# Design review: an antibody Fv against UPF0235 protein E6J72_11865

The binder covered a mixed surface on UPF0235 protein E6J72_11865, from a Deltaproteobacteria bacterium: a short, positively charged helix, the loop and strand flanking it, and parts of the N-terminal tail and a later helix. All structures and binding outcomes here were computed by a predictive model, and none was measured.

Target sequence: MTAGDVKRAVLHVRVVPRAARAALTRDQAGRWRAHVTAPPIDGAANRALVALLADRLGLPKRAFALLRGERGRDKIVAVEGASAAEIDTRLGDVVSRVDKTPRRG

Starting Fv: VH: QVQLQQSGTELMRPGASVKISCKAFGYTFTDYIMNWMKQRPGQGLDWIGYIDPFDDDTTNNRKFKGKATLTVDRSSSTAYMELSSLTSEDSAVYYCARFDRKRQGLDYWGQGTLVTVSA VL: DIVLTQSPTYLAVSLGQRATISCRASESVDYFGTSFLHWYQQKPGQPPKLLIYRASRLDSGIPARFSGSGSRTDFTLTINPVETDDVATYYCQQTRYDPLTFGSGTKLEIK

Here is the predicted structure of the unmutated complex.
Amino acid sequence: MTAGDVKRAVLHVRVVPRAARAALTRDQAGRWRAHVTAPPIDGAANRALVALLADRLGLPKRAFALLRGERGRDKIVAVEGASAAEIDTRLGDVVSRVDKTPRRG
Amino acid sequence: QVQLQQSGTELMRPGASVKISCKAFGYTFTDYIMNWMKQRPGQGLDWIGYIDPFDDDTTNNRKFKGKATLTVDRSSSTAYMELSSLTSEDSAVYYCARFDRKRQGLDYWGQGTLVTVSA
Amino acid sequence: DIVLTQSPTYLAVSLGQRATISCRASESVDYFGTSFLHWYQQKPGQPPKLLIYRASRLDSGIPARFSGSGSRTDFTLTINPVETDDVATYYCQQTRYDPLTFGSGTKLEIK
Repeated sequence: MTAGDVKRAVLHVRVVPRAARAALTRDQAGRWRAHVTAPPIDGAANRALVALLADRLGLPKRAFALLRGERGRDKIVAVEGASAAEIDTRLGDVVSRVDKTPRRG
Repeated sequence: QVQLQQSGTELMRPGASVKISCKAFGYTFTDYIMNWMKQRPGQGLDWIGYIDPFDDDTTNNRKFKGKATLTVDRSSSTAYMELSSLTSEDSAVYYCARFDRKRQGLDYWGQGTLVTVSA
Repeated sequence: DIVLTQSPTYLAVSLGQRATISCRASESVDYFGTSFLHWYQQKPGQPPKLLIYRASRLDSGIPARFSGSGSRTDFTLTINPVETDDVATYYCQQTRYDPLTFGSGTKLEIK
């Protein structure tokens, strides 16, 4: 939770484009990986990342901003309305129920 | 000074289409989502939808599915809403308004465009 | 869709007194304790003007006699003291969910 009267979380997410399906996972270091079906061109992966996060967090896309679209796949995303700890907890809960490793895979 | 300047009053016949403009001044147009609202005389406000000028992403209220089409012209910092197949139910004042991500609300509004559809 | 019910529909208040306007949401508009609920003022022939955002935060340039409170489903706009410039219709609005929805409005008059 930030000091003062504004809650805002900053997420560091590695994007994995051209995935077979949309999913969030953690790597060995506990960092977020966003698997998106979109190709890594013309902002499509960035839009897919925001859509995935919005869906999993239960927030509208308008609550999200891409702060750093680093060349490549490492993204920094701001989420309005919650602290980093709250967002991390929510994503962890969602991944445990929804985005687990596919049955066949 | 942030300002949204809308096009003028439209007097229309049933069945026609009309395109309303909303020109943005005083800020970076592609940094803010543009929303559209309908207000019939003496009535409350209905949200029509929004468009993100950065990538043309749109979302429409299902009440206006097939009725309203939202577009932008980034080179002129202008948002557009086209209303098709006009009926008397479309007679209203239409507003554009900027969505501020930090506030999560509509911080600046255009002056409104009156559309009158006469039978 | 989230229904926002405002009360009263019409409110007459003496100059210098307190006006209180209620907005009730059909379900919570909070996310982790942040309320996505806003208040607008609309004078005849003018567009709405943002007064309060995220339930309780006063927008820039709005007089301190306006304040907002509440959370989840129950929200209040307070004007204290009421001045002649405050004659307007007031709307609450939520942005937690699509579609964005507005309350039906409260018309404030000076008696």

Numbering is sequential along each chain and follows no antibody scheme. Binder residues are marked heavy or light, and all others are the target's. A script made each candidate from the best design so far, called the incumbent.

## Heavy R101->A, light F32->G and light T34->D

Heavy R101 hydrogen-bonded to the F64 backbone and lay against A65. Light F32 contacted E86 and R90, its backbone bonding to K7, while light T34 bonded to the G81 backbone.

Relative to the starting design, predicted affinity was greatly lowered. No reliable pose emerged. Removing large side chains or adding a charge could each have been responsible.

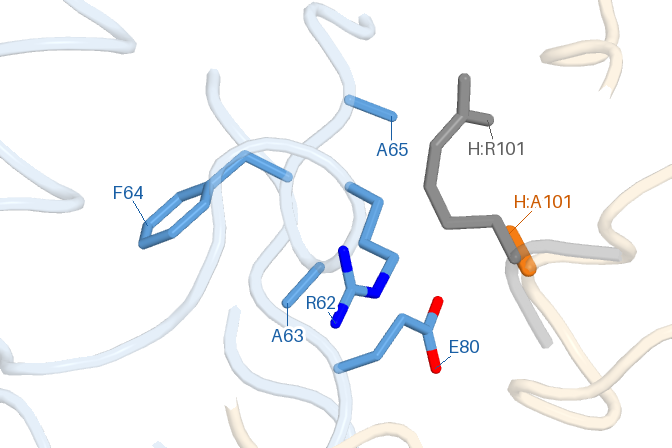
Heavy R101->A laid onto the earlier pose near R62, F64 and A65, with the old side chain gray, the new one orange and target residues blue. Here and below, any dashes link polar atoms that lie close in one sampled model; the description keeps to bonds found in a majority of the models.

## Light T34->V

Light T34, in CDR-L1, rested on G81 and hydrogen-bonded to its backbone.

All told, this candidate was predicted to bind far more weakly. It could not be placed with confidence. Valine resembles threonine in size but lacks its hydroxyl, suggesting that the hydrogen bond mattered.

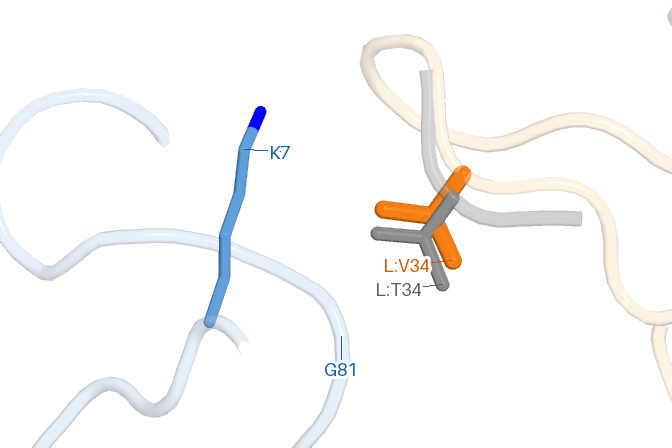
Light T34->V beside K7 and G81.

## Heavy K102->R and light T95->I

Heavy K102 only grazed V6 and E80. Light T95, in CDR-L3, bonded to R62 through its own backbone.

The model indicated that this mutant should bind less avidly than the incumbent. Its pose was uncertain, so contacts could not explain the loss.

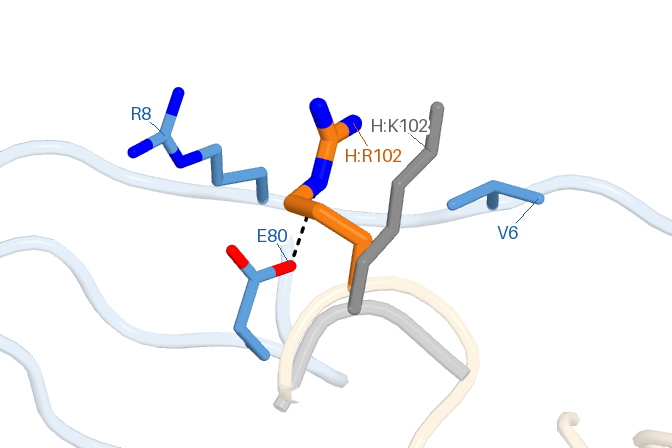
Heavy K102->R near V6, R8 and E80.

## Heavy I33->W, light Y97->D and light L100->I

All three positions bordered R62: heavy I33 and light L100 pressed against it, and light Y97 brushed it.

With these replacements, predicted binding was much poorer. No dependable complex was obtained. Tryptophan may have crowded R62, but its effect was not isolated.

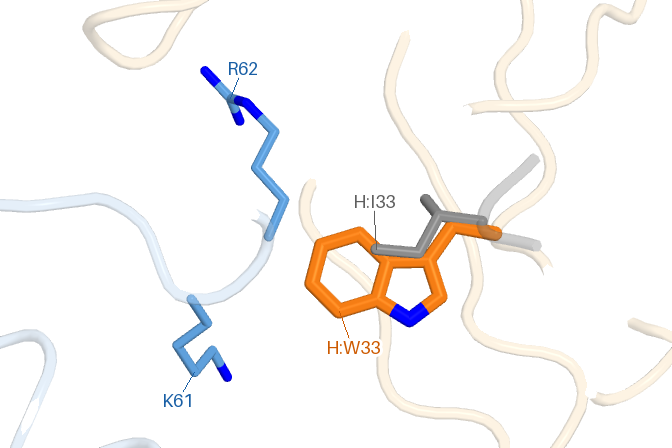
Heavy I33->W beside K61 and R62.

## Light T95->I

Light T95, whose backbone bonded to R62, was now replaced alone.

Binding was expected to decrease sharply relative to the incumbent. The pose was unresolved, though the bulkier isoleucine may have disturbed the loop. The milder loss alongside heavy K102->R hinted that the arginine had compensated in part.

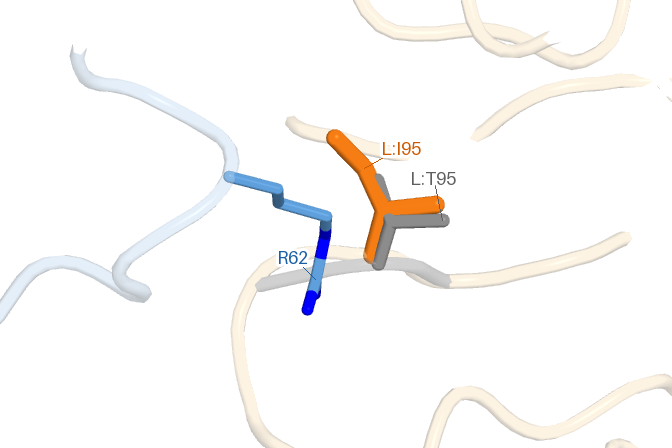
Light T95->I next to R62.

## Heavy R101->W and light L100->W

Heavy R101 met the target's strand at F64 and A65, and light L100 leaned on R62.

Per the model, the pair lowered affinity severely. The candidate found no convincing pose, perhaps because rigid indole rings fitted poorly around the short helix.

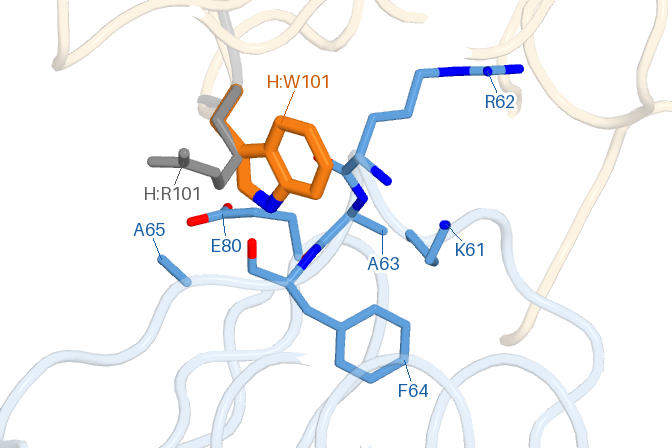
Heavy R101->W laid onto the earlier pose near R62, F64 and A65.

## Heavy K102->R, heavy L106->S and light G33->N

Heavy K102 skimmed V6 and E80, heavy L106 had no lasting target contact, and light G33 scarcely reached K7.

Predicted affinity was raised, and this candidate became the incumbent. Heavy R102 formed a salt bridge with E80 and bonded to the A3 and V6 backbones, despite lying near the like-charged R8. Light N33 hydrogen-bonded to K7, light R57 shifted from D5 to V6, and heavy S106 stayed clear of the target. The new guanidinium and amide plausibly helped secure the N-terminal tail, although neither was tested alone.

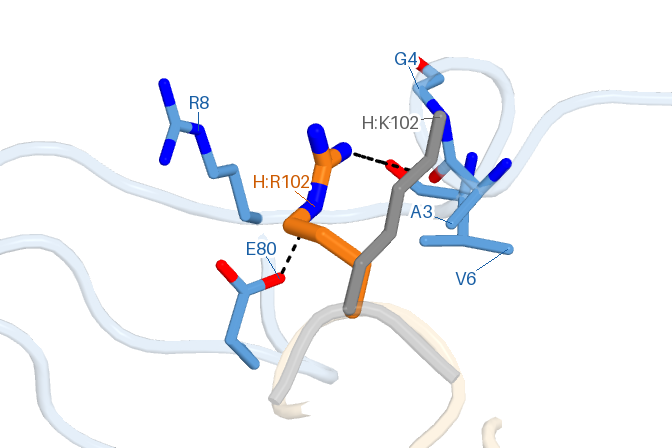
Heavy K102->R among A3, V6, R8 and E80.

## Heavy Q104->G

Heavy Q104, in CDR-H3, hydrogen-bonded to the R62 backbone and nestled against A63 and E80.

Overall, the variant was modelled as binding far more weakly. Its placement was unreliable. Glycine probably sacrificed the side-chain contacts and loosened the loop.

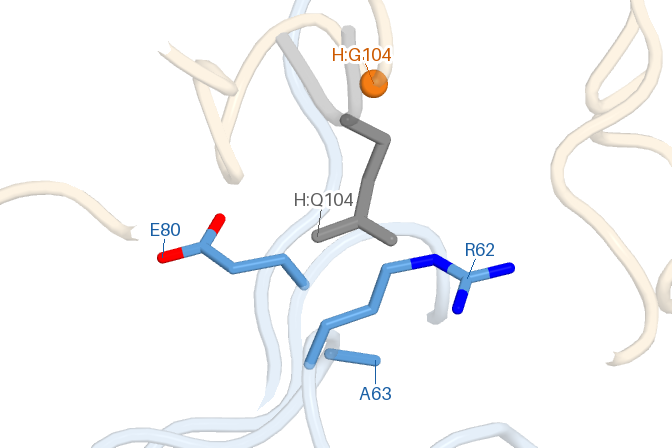
Heavy Q104->G beside R62, A63 and E80.

## Heavy R102->Y and light Y31->K

Heavy R102 linked E80 to the N-terminal tail. Light Y31 bonded to the L57 backbone and lay against L57, L59, A82 and R90.

By prediction, this mutant should bind much less avidly than the incumbent. No trustworthy pose resulted. Lysine likely suited the largely nonpolar patch beside R90 poorly, while tyrosine could not keep the E80 salt bridge.

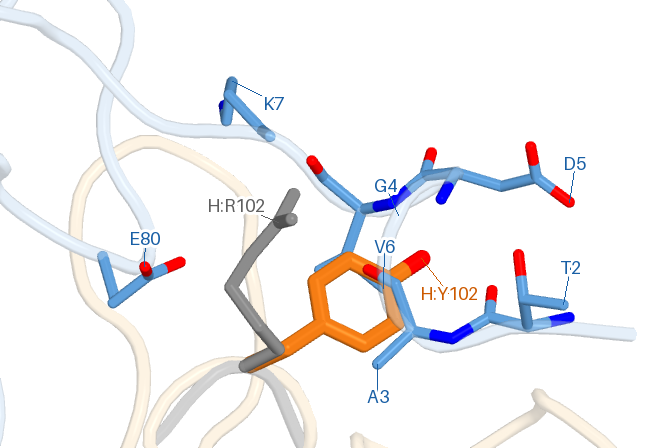
Heavy R102->Y laid onto the earlier pose near A3, V6 and E80.

## Heavy R102->Y

Heavy R102, with its bonds to A3, V6 and E80, was next replaced by itself.

With this replacement, computed binding was poorer. The tyrosine merely grazed E80, and light R54 and light R57 lost contact with V6. Arginine's charge and reach apparently helped here, and the previous candidate's larger loss suggested that light Y31->K had done additional harm.

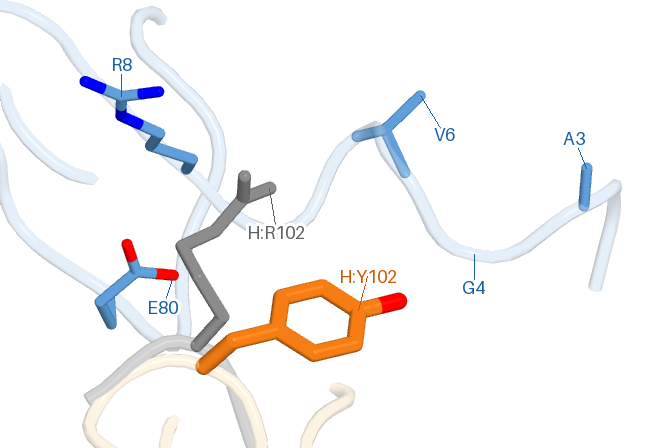
Heavy R102->Y near A3, V6, R8 and E80.

## Light L58->M and light L100->D

Light L58 made glancing contact with M1, and light L100 offered R62 a nonpolar surface.

Binding was expected to increase, making this candidate the incumbent. Light D100 formed a salt bridge with R62, which also gained a hydrogen bond from heavy N35. Light M58 had no persistent contact, and V6 lost its bond to heavy R102 and its packing with light R54 and light R57. Pairing the charge of R62 was the likelier source of the gain, though the replacements were not separated.

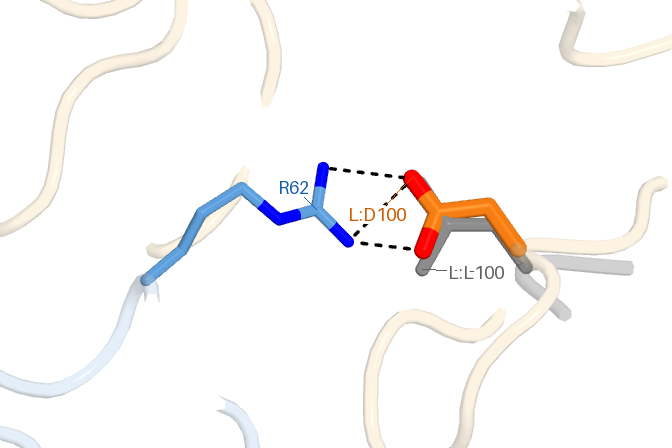
Light L100->D beside R62.

## Heavy I33->Y and light F32->H

In the incumbent, heavy I33 sat against R62 and light F32 against E86.

According to the model, these replacements cut affinity steeply. Both new rings kept the same partners, and heavy D55 gained a salt bridge with R47, so the contacts did not explain the result.

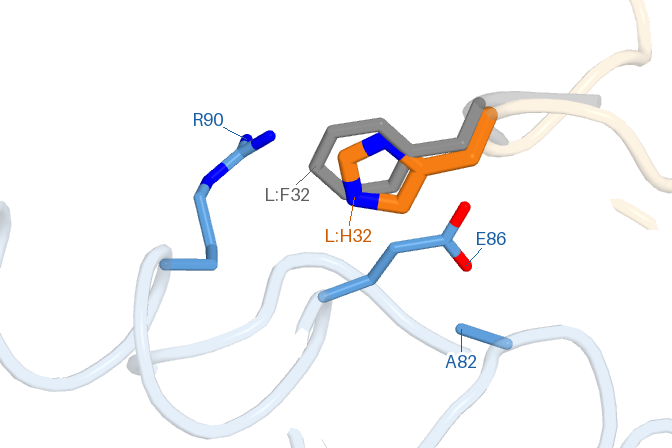
Light F32->H near A82, E86 and R90.

## Light T34->V, light T95->I and light D100->L

Light T34 bonded to the G81 backbone, light T95 now only brushed P60 and R62, and light D100 paired with R62.

Against the incumbent, predicted affinity was greatly lowered. Light V34 left G81 for K7. Light I95 made a backbone bond to R62, but light L100 hardly reached that arginine, which also lost its bonds to heavy N35 and heavy Q104. Dismantling this polar network probably contributed, and both threonine replacements had already fared badly alone.

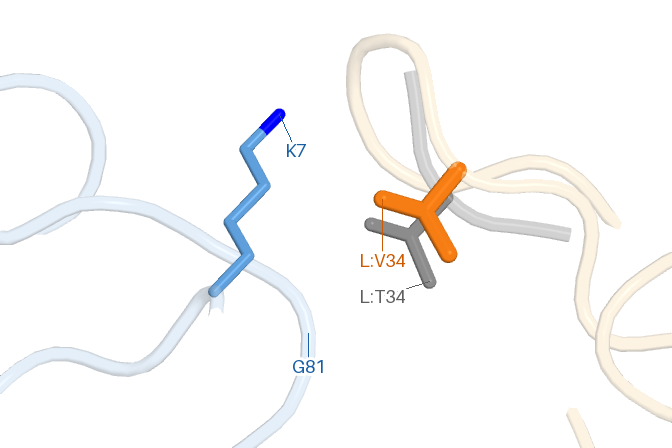
Light T34->V near K7 and G81.

## Heavy R103->I and heavy Q104->Y

Heavy R103 had no stable target contact, while heavy Q104 bonded to the R62 backbone and touched A63.

Taken together, the replacements gave far weaker predicted binding. Heavy Y104 lay against P60, A63 and E80 without the glutamine's hydrogen bond. Heavy R101 switched its bond from the F64 backbone to that of R62, and heavy N35 let go of R62. The ring may have displaced these polar contacts, though heavy I103, still off the target, could have altered the loop.

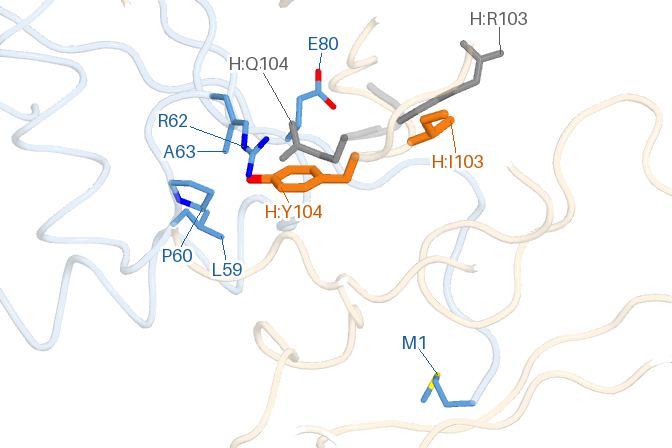
Heavy Q104->Y and heavy R103->I, shown with P60, R62, A63 and E80.

## Light R96->Y

Light R96, in CDR-L3, hydrogen-bonded to the G58 backbone.

The prediction was that this mutant should bind more avidly, and it became the incumbent. Light Y96 kept the bond and added packing against P60, as did light F36, while light Y31 settled against G58. The salt bridges from heavy R102 to E80 and from light D98 to R62 were lost. Aromatic packing on the proline loop presumably outweighed them.

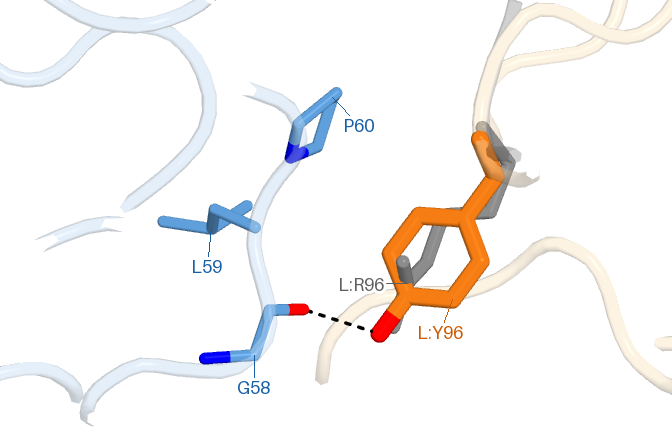
Light R96->Y beside G58, L59 and P60.

## The replacements carried forward

The best design combined heavy K102->R and L106->S with light G33->N, L58->M, R96->Y and L100->D. Its predicted binding was far better than that of the starting Fv, and its interface was modelled confidently.

Final Fv: VH: QVQLQQSGTELMRPGASVKISCKAFGYTFTDYIMNWMKQRPGQGLDWIGYIDPFDDDTTNNRKFKGKATLTVDRSSSTAYMELSSLTSEDSAVYYCARFDRRRQGSDYWGQGTLVTVSA VL: DIVLTQSPTYLAVSLGQRATISCRASESVDYFNTSFLHWYQQKPGQPPKLLIYRASRMDSGIPARFSGSGSRTDFTLTINPVETDDVATYYCQQTYYDPDTFGSGTKLEIK

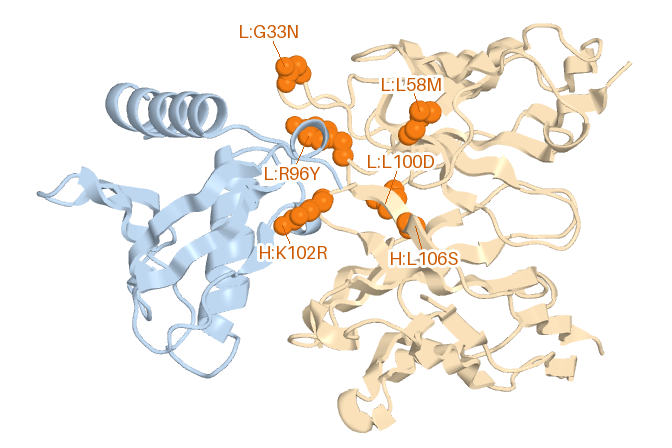
The whole final complex, with the target pale blue, the binder pale orange and side chains that differ from the start as orange spheres.

## What this target wanted

The predictions favored enclosing R62 with an acid at light 100, hydrogen bonds from heavy N35 and heavy Q104, and packing from heavy I33, Y50 and F99. Nearby, heavy D57 paired with K61 and heavy R101 held the F64 backbone.

Along L57 to P60, they favored tyrosines at light 31 and 96, which combined packing with bonds to the target's backbone. Small polar side chains at light 33 and 34 suited K7 and G81. Arginine was preferred to tyrosine at heavy 102, although its salt bridge did not persist.

The clearest things to avoid were valine at light 34, isoleucine at light 95 and glycine at heavy 104. The predictions also disfavored new aromatic rings around R62 and replacements of light F32, though these were tried only alongside other changes.